The target is a sensory transduction regulator from Ruminococcus.

Target sequence: MSDNIKSMHPVIADFCGLLESKNVPYQLNDNDENMIRFRTRLPHHEATPYVIIHMNPANQALTLSLSNVFRFTSLGPKIFQLMNVFNGDAGNFACKMFVDQQGELVVLVSAIVAGEDPRDQVEDYLNVSILALDNYYAQIKEIIDESQKD

Starting minibinder sequence: MSALDSLLSQWRRENGDPDEAFDAEYDEARERHPGKDPGDLLDSDDPEDRYAKSRIRIEFAALGVDSDEARSIAAEAKRTGRSARDVLAERR

Computed backbone of the complex, before any changes:
């Protein structure tokens, strides 16, 4: 009964503690204490995507996205084909790739993180999403570079 | 088709455009730690190994495989160049 907007989702609170322990700057959403953002680094490229993590308190649903790496001004068939390969790649597990209405390339995870160690599950989904984007980075960049020559 | 929305678009809509301060905060943190990116949450000399372990933990939790077995499977998959699903199938 007493829990409300002041009670941050326990998984988000725990993850913020992890970020603080590693001196990683992060922000809380002004209108939703269950949504945070910070920046991370791809291990094999110079990109530092925005990470946004949200936990829905009603059903333990995780939504996690990586963005702010690539922005498309036009969408040709090559990027649609690559996104289809990404989305069908079992190695990317729960990750999906799409381009939003502003042209921003996004890697998104939607999953239920109930049960044992939900903060560890969020970390594992973050790790998988980082490496999934990292593995596809060069192919995406090539498509963008090619579109700029034409 | 319906307009595709993203968490980043949602964030900017809900909070205005505070990205400059957000970016500056990260850039300042990077300058304070030139040898170690503060955004490197993997903190691993072997990111492919960390990825493989994370993927296996997630996938196998849904299948009821305990954490110790999942780690063992991930290590074998990495060592032998096989998929973790193939390793699990051979053990089962």
């Amino acid at each position: 009964m007493s829990d409300n907007i002041k009670s941050m989702h326990p998984v988000i609170a725990d993850f913020c503690g992890l970020l603080e322990s590693k001196n990683v700057p992060y922000q809380l959403n002004d209108n939703d204490e269950n949504m945070i953002r910070f920046r991370t680094r791809l291990p094999h490229h110079e990109a530092t995507p925005y990470v946004i993590i949200h936990m829905n308190p009603a059903n333990q649903a995780l939504t996690l996205s990586l963005s702010n790496v690539f922005r498309f001004t036009s969408l040709g068939p090559k990027i649609f084909q690559l996104m289809n390969v990404f989305n069908g790649d079992a190695g990317n597990f729960a990750c999906k790739m799409f381009v939003d209405q502003q042209g921003e390339l996004v890697v998104l995870v939607s999953a239920i993180v109930a049960g044992e160690d939900p903060r560890d599950q969020v970390e594992d989904y973050l790790n998988v999403s980082i490496l999934a984007l990292d593995n596809y980075y060069a192919q995406i960049k090539e498509i963008i570079d090619e579109s700029q020559k034409d | 088709m319906s307009a595709l929305d993203s968490l980043l678009s949602q964030w900017r809509r809900e909070n205005g455009d505070p990205d400059e301060a957000f970016d500056a905060e990260y850039d300042e943190a990077r300058e304070r730690h030139p040898g170690k990116d503060p955004g490197d949450l993997l903190d691993s000399d072997d990111p492919e190994d960390r990825y493989a372990k994370s993927r296996i933990r997630i996938e196998f939790a849904a299948l009821g495989v305990d954490s110790d077995e999942a780690r063992s499977i991930a290590a074998e998959a990495k060592r032998t160049g096989r998929s973790a699903r193939d390793v699990l199938a051979e053990r089962r």

All structures and binding effects described here are computed predictions, not measurements.

The first step, E25P/R30N/R50H, is expected to reduce affinity sharply. Originally, binder E25 rests against target P25, while both arginines only graze the target. The variant cannot be placed reliably, so its contacts are unknown. Proline may distort binder helix 2, but its effect is not isolated. The starting design remains the current lead.

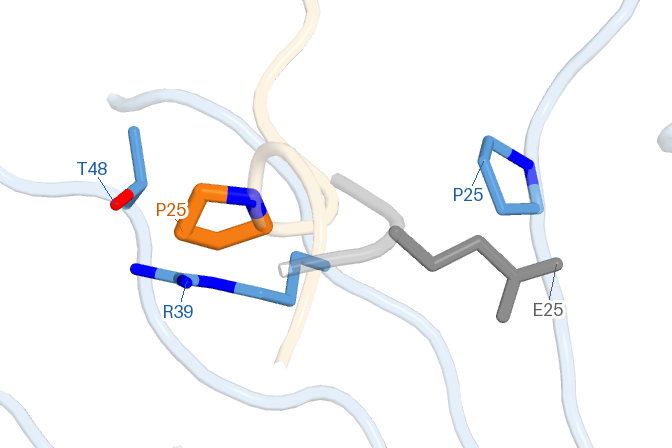
E25P superimposed on the earlier pose, with the old side chain gray, the new one orange, and target P25, R39 and T48 blue. Throughout, dashed lines are the polar contacts of just the one model drawn; only those that persist from model to model count as bonds in the text.

With K53I/I58L, predicted affinity is higher, and this variant becomes the current lead. In binder helix 3, position 53 makes no lasting target contact as either residue, while L58 keeps target D124 and Y125 but loses F93. The contacts do not explain the gain, although leucine's greater helix propensity might contribute.

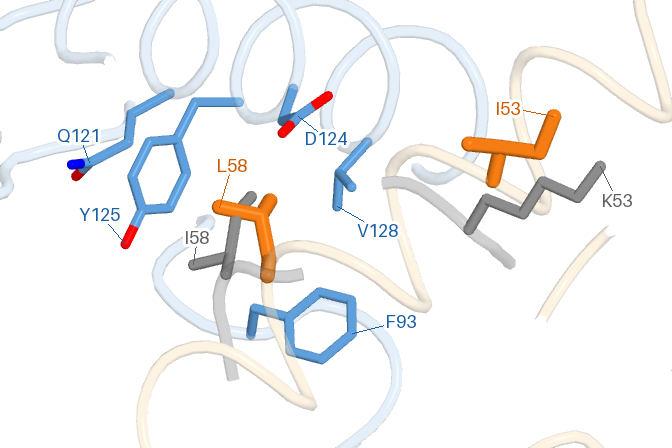
I58L and K53I, with target F93, Q121, D124, Y125 and V128.

The predicted effect of Y26F/D37P is negative, and the pair is dropped. In binder helix 2, F26 meets target R39 and T48 just as tyrosine does. Binder loop residue 37 still touches target R41 as proline but gives up their salt bridge, the likelier source of the loss.

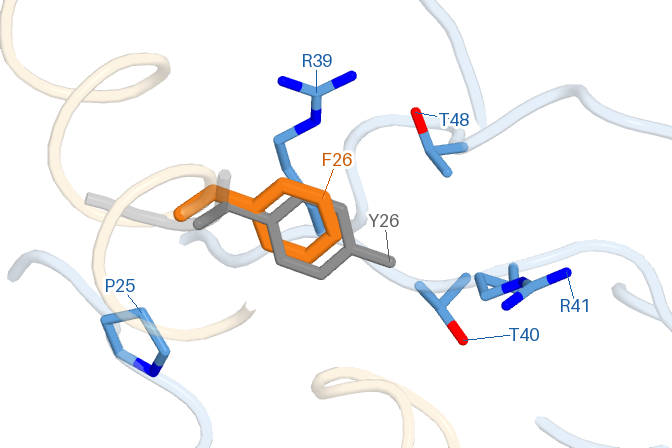
Y26F, with target P25, R39, T40, R41 and T48.

S54K/L58F is predicted to be severely damaging and is discarded. Binder S54 hydrogen-bonds to target D124 and N127; lysine exchanges these bonds for a salt bridge to D124, while binder R57 loses its own. Phenylalanine at 58 leaves target D124 and Y125 for F93. Larger side chains may prevent helix 3 from seating closely.

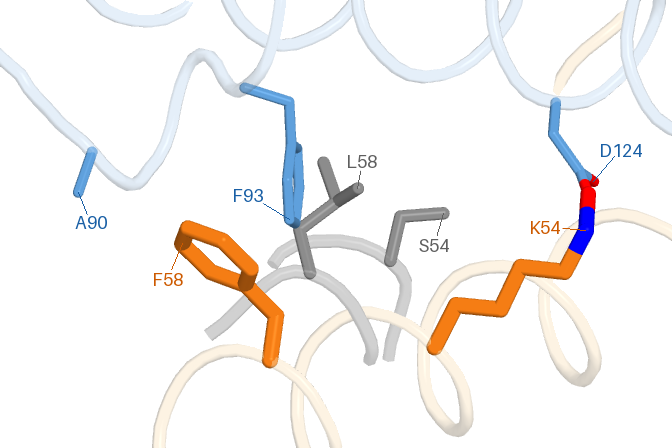
L58F and S54K, with the old binder superimposed on the new pose, and target A90, F93 and D124.

F22A/D43E/E48N is expected to reduce affinity, so the current lead stands. Binder F22 lies across target Q27, R37, F38, R39 and Y50, a surface that alanine can hardly reach. Binder N48 also lacks the hydrogen bond to target H44. A new salt bridge from binder E43 to target K22 apparently cannot compensate.

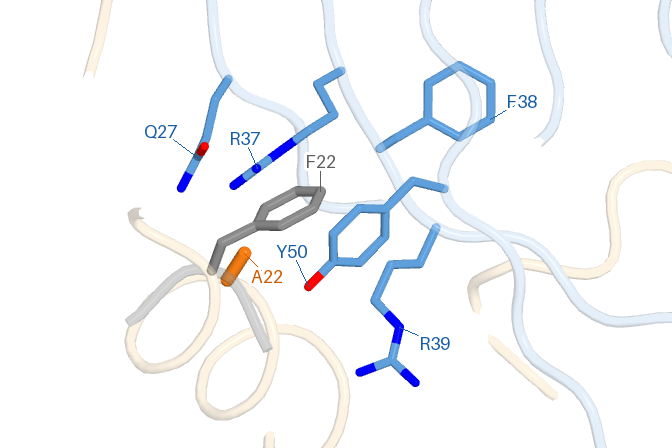
F22A, with target Q27, R37, F38, R39 and Y50.

For N15D/D37L, predicted affinity is lower, and neither replacement is kept. Binder N15, in helix 1, hydrogen-bonds to the backbone of target D30; aspartate loses this bond and may be repelled by that acidic residue. Leucine at 37, like proline earlier, touches target R41 without pairing with its charge.

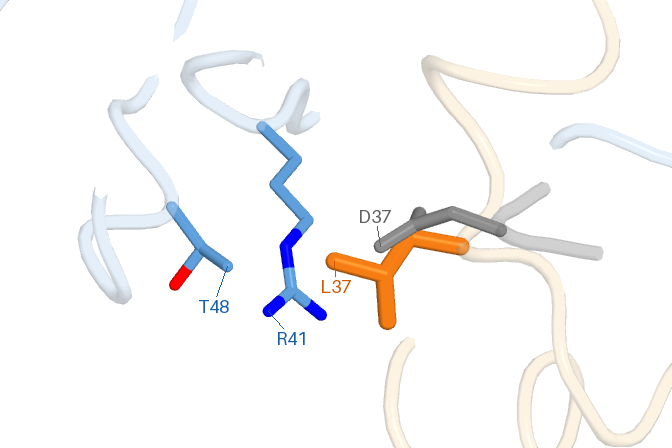
D37L, with target R41 and T48.

P38W/L58V has a negative predicted effect and is set aside. Tryptophan in the binder loop only brushes the target, much as proline does. Binder V58 retains target D124 and Y125 and adds F93 and V128, so these contacts offer no clear explanation. Valine's weaker helix propensity or the loss of proline's rigidity may matter.

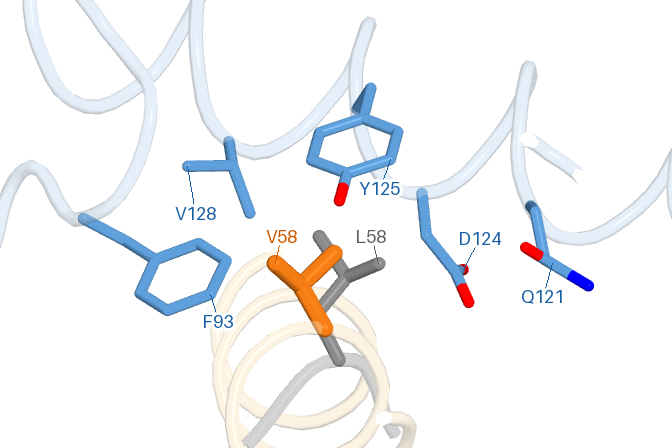
L58V, with target F93, Q121, D124, Y125 and V128.

With D19Y/P38F/E48T, predicted affinity is much lower, leaving the current lead unchanged. In binder helix 2, Y19 stays against target Y50 but forfeits the salt bridge to target R37. Binder T48 loses the hydrogen bond to target H44, and binder F38 merely skims the surface. The lost polar pairings plausibly share responsibility.

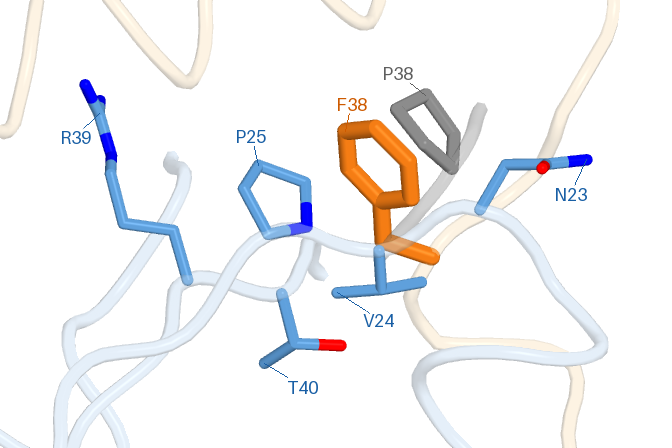
P38F, with target N23, V24, P25, R39 and T40.

E14H/R71Q is expected to enhance affinity, and both replacements enter the current lead. In binder helix 1, H14 preserves a backbone hydrogen bond to target N31 but loses the bond to N29. Position 71, in binder helix 4, has no persistent target contact before or after. These contacts leave the improvement unexplained.

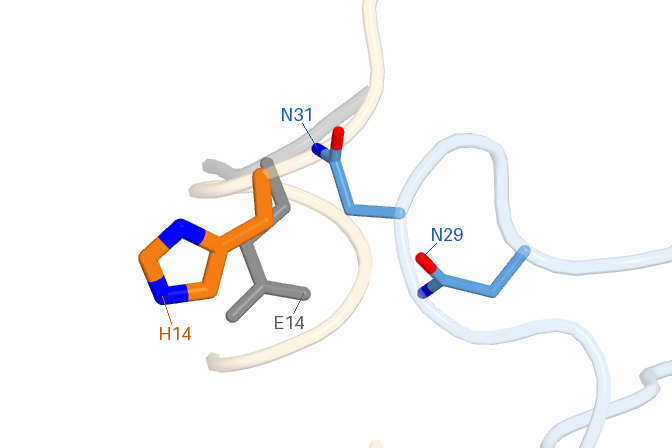
E14H, with target N29 and N31.

G16N/E48V/R57H is predicted to be damaging and is not adopted. Binder R57 forms salt bridges with target D120 and D124, whereas histidine offers hydrogen bonds to D117 and D124. A largely neutral ring probably suits this acidic patch less well. Binder N16 keeps the backbone bond to target D30, and V48 sheds only marginal contacts.

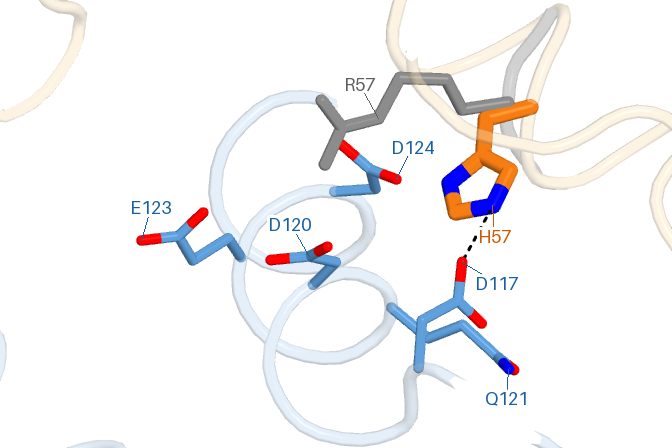
R57H, with target D117, D120, Q121, E123 and D124.

The predicted effect of D23Q/S67E is strongly negative, and the current lead is retained. Binder S67, in helix 4, hydrogen-bonds to target D117 and D120; glutamate instead brings a negative charge beside them. Binder Q23 still bonds to target Y50 but loses the salt bridge to R39. Both replacements appear to erode charge complementarity.

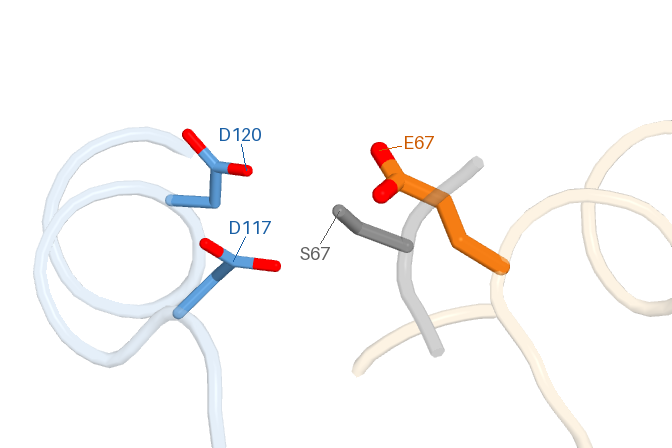
S67E, with target D117 and D120.

L4F/H14E/Y26F is predicted to be advantageous and becomes the current lead. In the binder's N-terminal loop, F4 keeps the backbone hydrogen bond to target Q101 and settles against F98, D100, V106 and L108, while binder M1 gains contacts nearby. Restoring binder E14 recovers the bond to target N29, and F26 preserves tyrosine's contacts. Covering the largely hydrophobic strand surface with F4 is a plausible cause, although no variant isolates it.

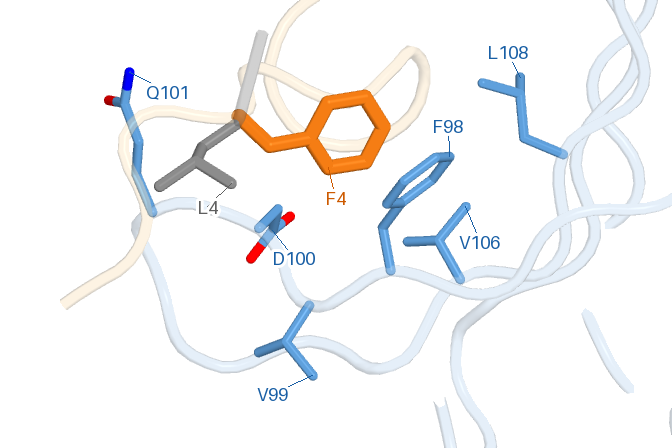
L4F, with target F98, V99, D100, Q101, V106 and L108.

N15D/S54L/E59Y is expected to reduce affinity greatly and is rejected. Binder D15 again loses the bond to target D30, and Y59 gives up contact with target F93. Binder L54 touches target D124, N127 and V128 but cannot supply serine's hydrogen bonds. As with lysine earlier, the result suggests a preference for a small polar residue here.

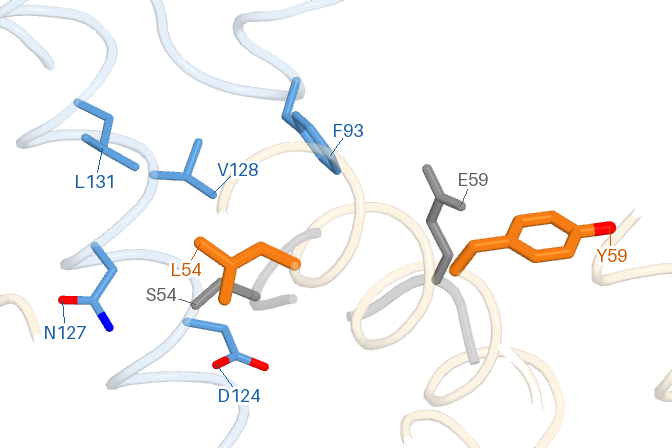
S54L and E59Y, with target F93, D124, N127, V128 and L131.

For H33Q/L41I, predicted affinity is lower, and both loop replacements are dropped. Binder Q33 largely withdraws from target N23. Binder I41 keeps target F38 and trades T40 for L19, V24 and L126, while binder M1 loses contacts elsewhere. The added hydrophobic contact seemingly fails to offset these losses.

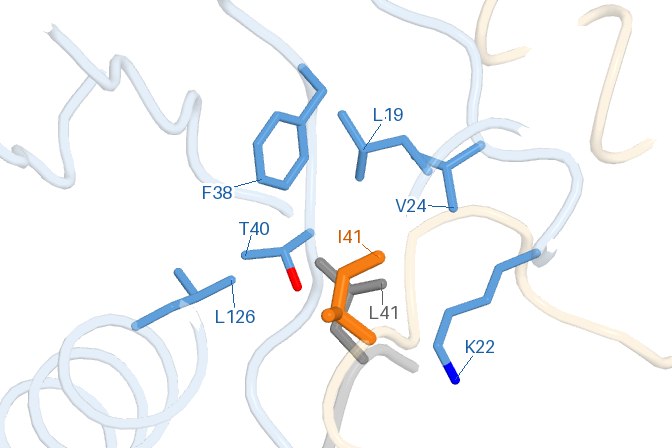
L41I, with target L19, K22, V24, F38, T40 and L126.

R32N/A62D has a negative predicted effect and is not carried forward. Neither position, in binder helices 2 and 3 respectively, steadily touches the target before or after. Binder M1 and S2 lose some contacts, but any link to the replacements is unclear.

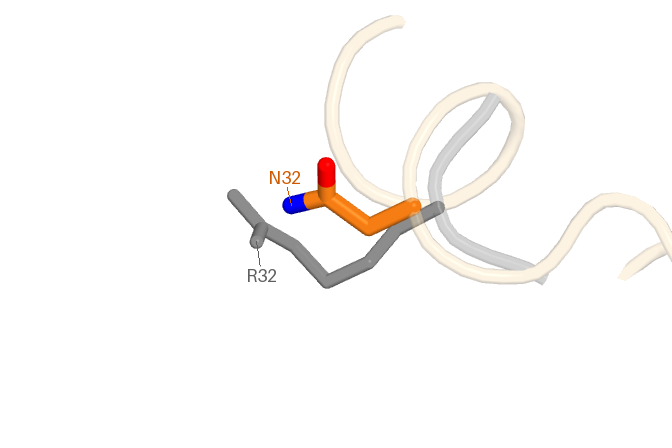
R32N, with no target residue near enough to be drawn.

The best design overall is therefore the one from the twelfth step. It carries L4F/Y26F/K53I/I58L/R71Q, and its predicted affinity is much higher than that of the starting design.

Final sequence: MSAFDSLLSQWRRENGDPDEAFDAEFDEARERHPGKDPGDLLDSDDPEDRYAISRIRLEFAALGVDSDEAQSIAAEAKRTGRSARDVLAERR

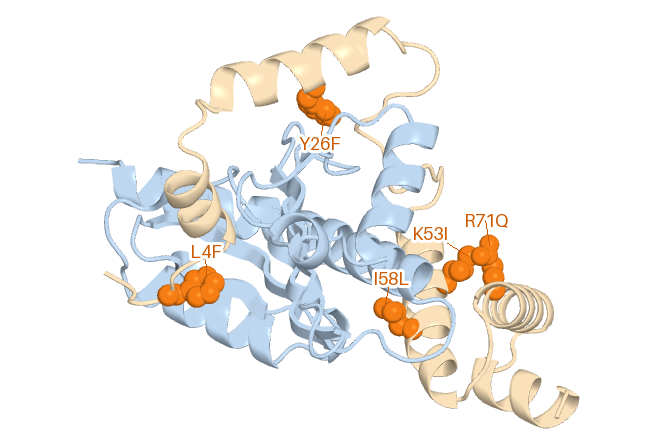
The final complex, with the target pale blue, the binder pale orange, and side chains that differ from the start as orange spheres.

Because replacements come in groups, preferences at single positions remain inferences. On the target's strands, the predictions favor aromatic binder residues: F4 against target F98, V106 and L108, and F22 across target R37 to R39 and Y50. Binder L7, L8 and W11 also cover this strand-rich region, and Y51 meets target V128 and L131, though none of these is varied. Tyrosine and phenylalanine make the same contacts at binder position 26, while designs with leucine fare best at 41 and 58.

Around these contacts, the predictions favor matched charges and compact hydrogen-bond donors: acidic binder D19 and D23 opposite target R37 and R39, neutral N15 beside target D30, and arginine at 57 with serines at 54 and 67 facing the acidic patch of target D117, D120 and D124. They disfavor acidic residues at binder positions 15 and 67, bulk at 54, truncation of F22, removal of established salt bridges and, more tentatively, proline within helix 2.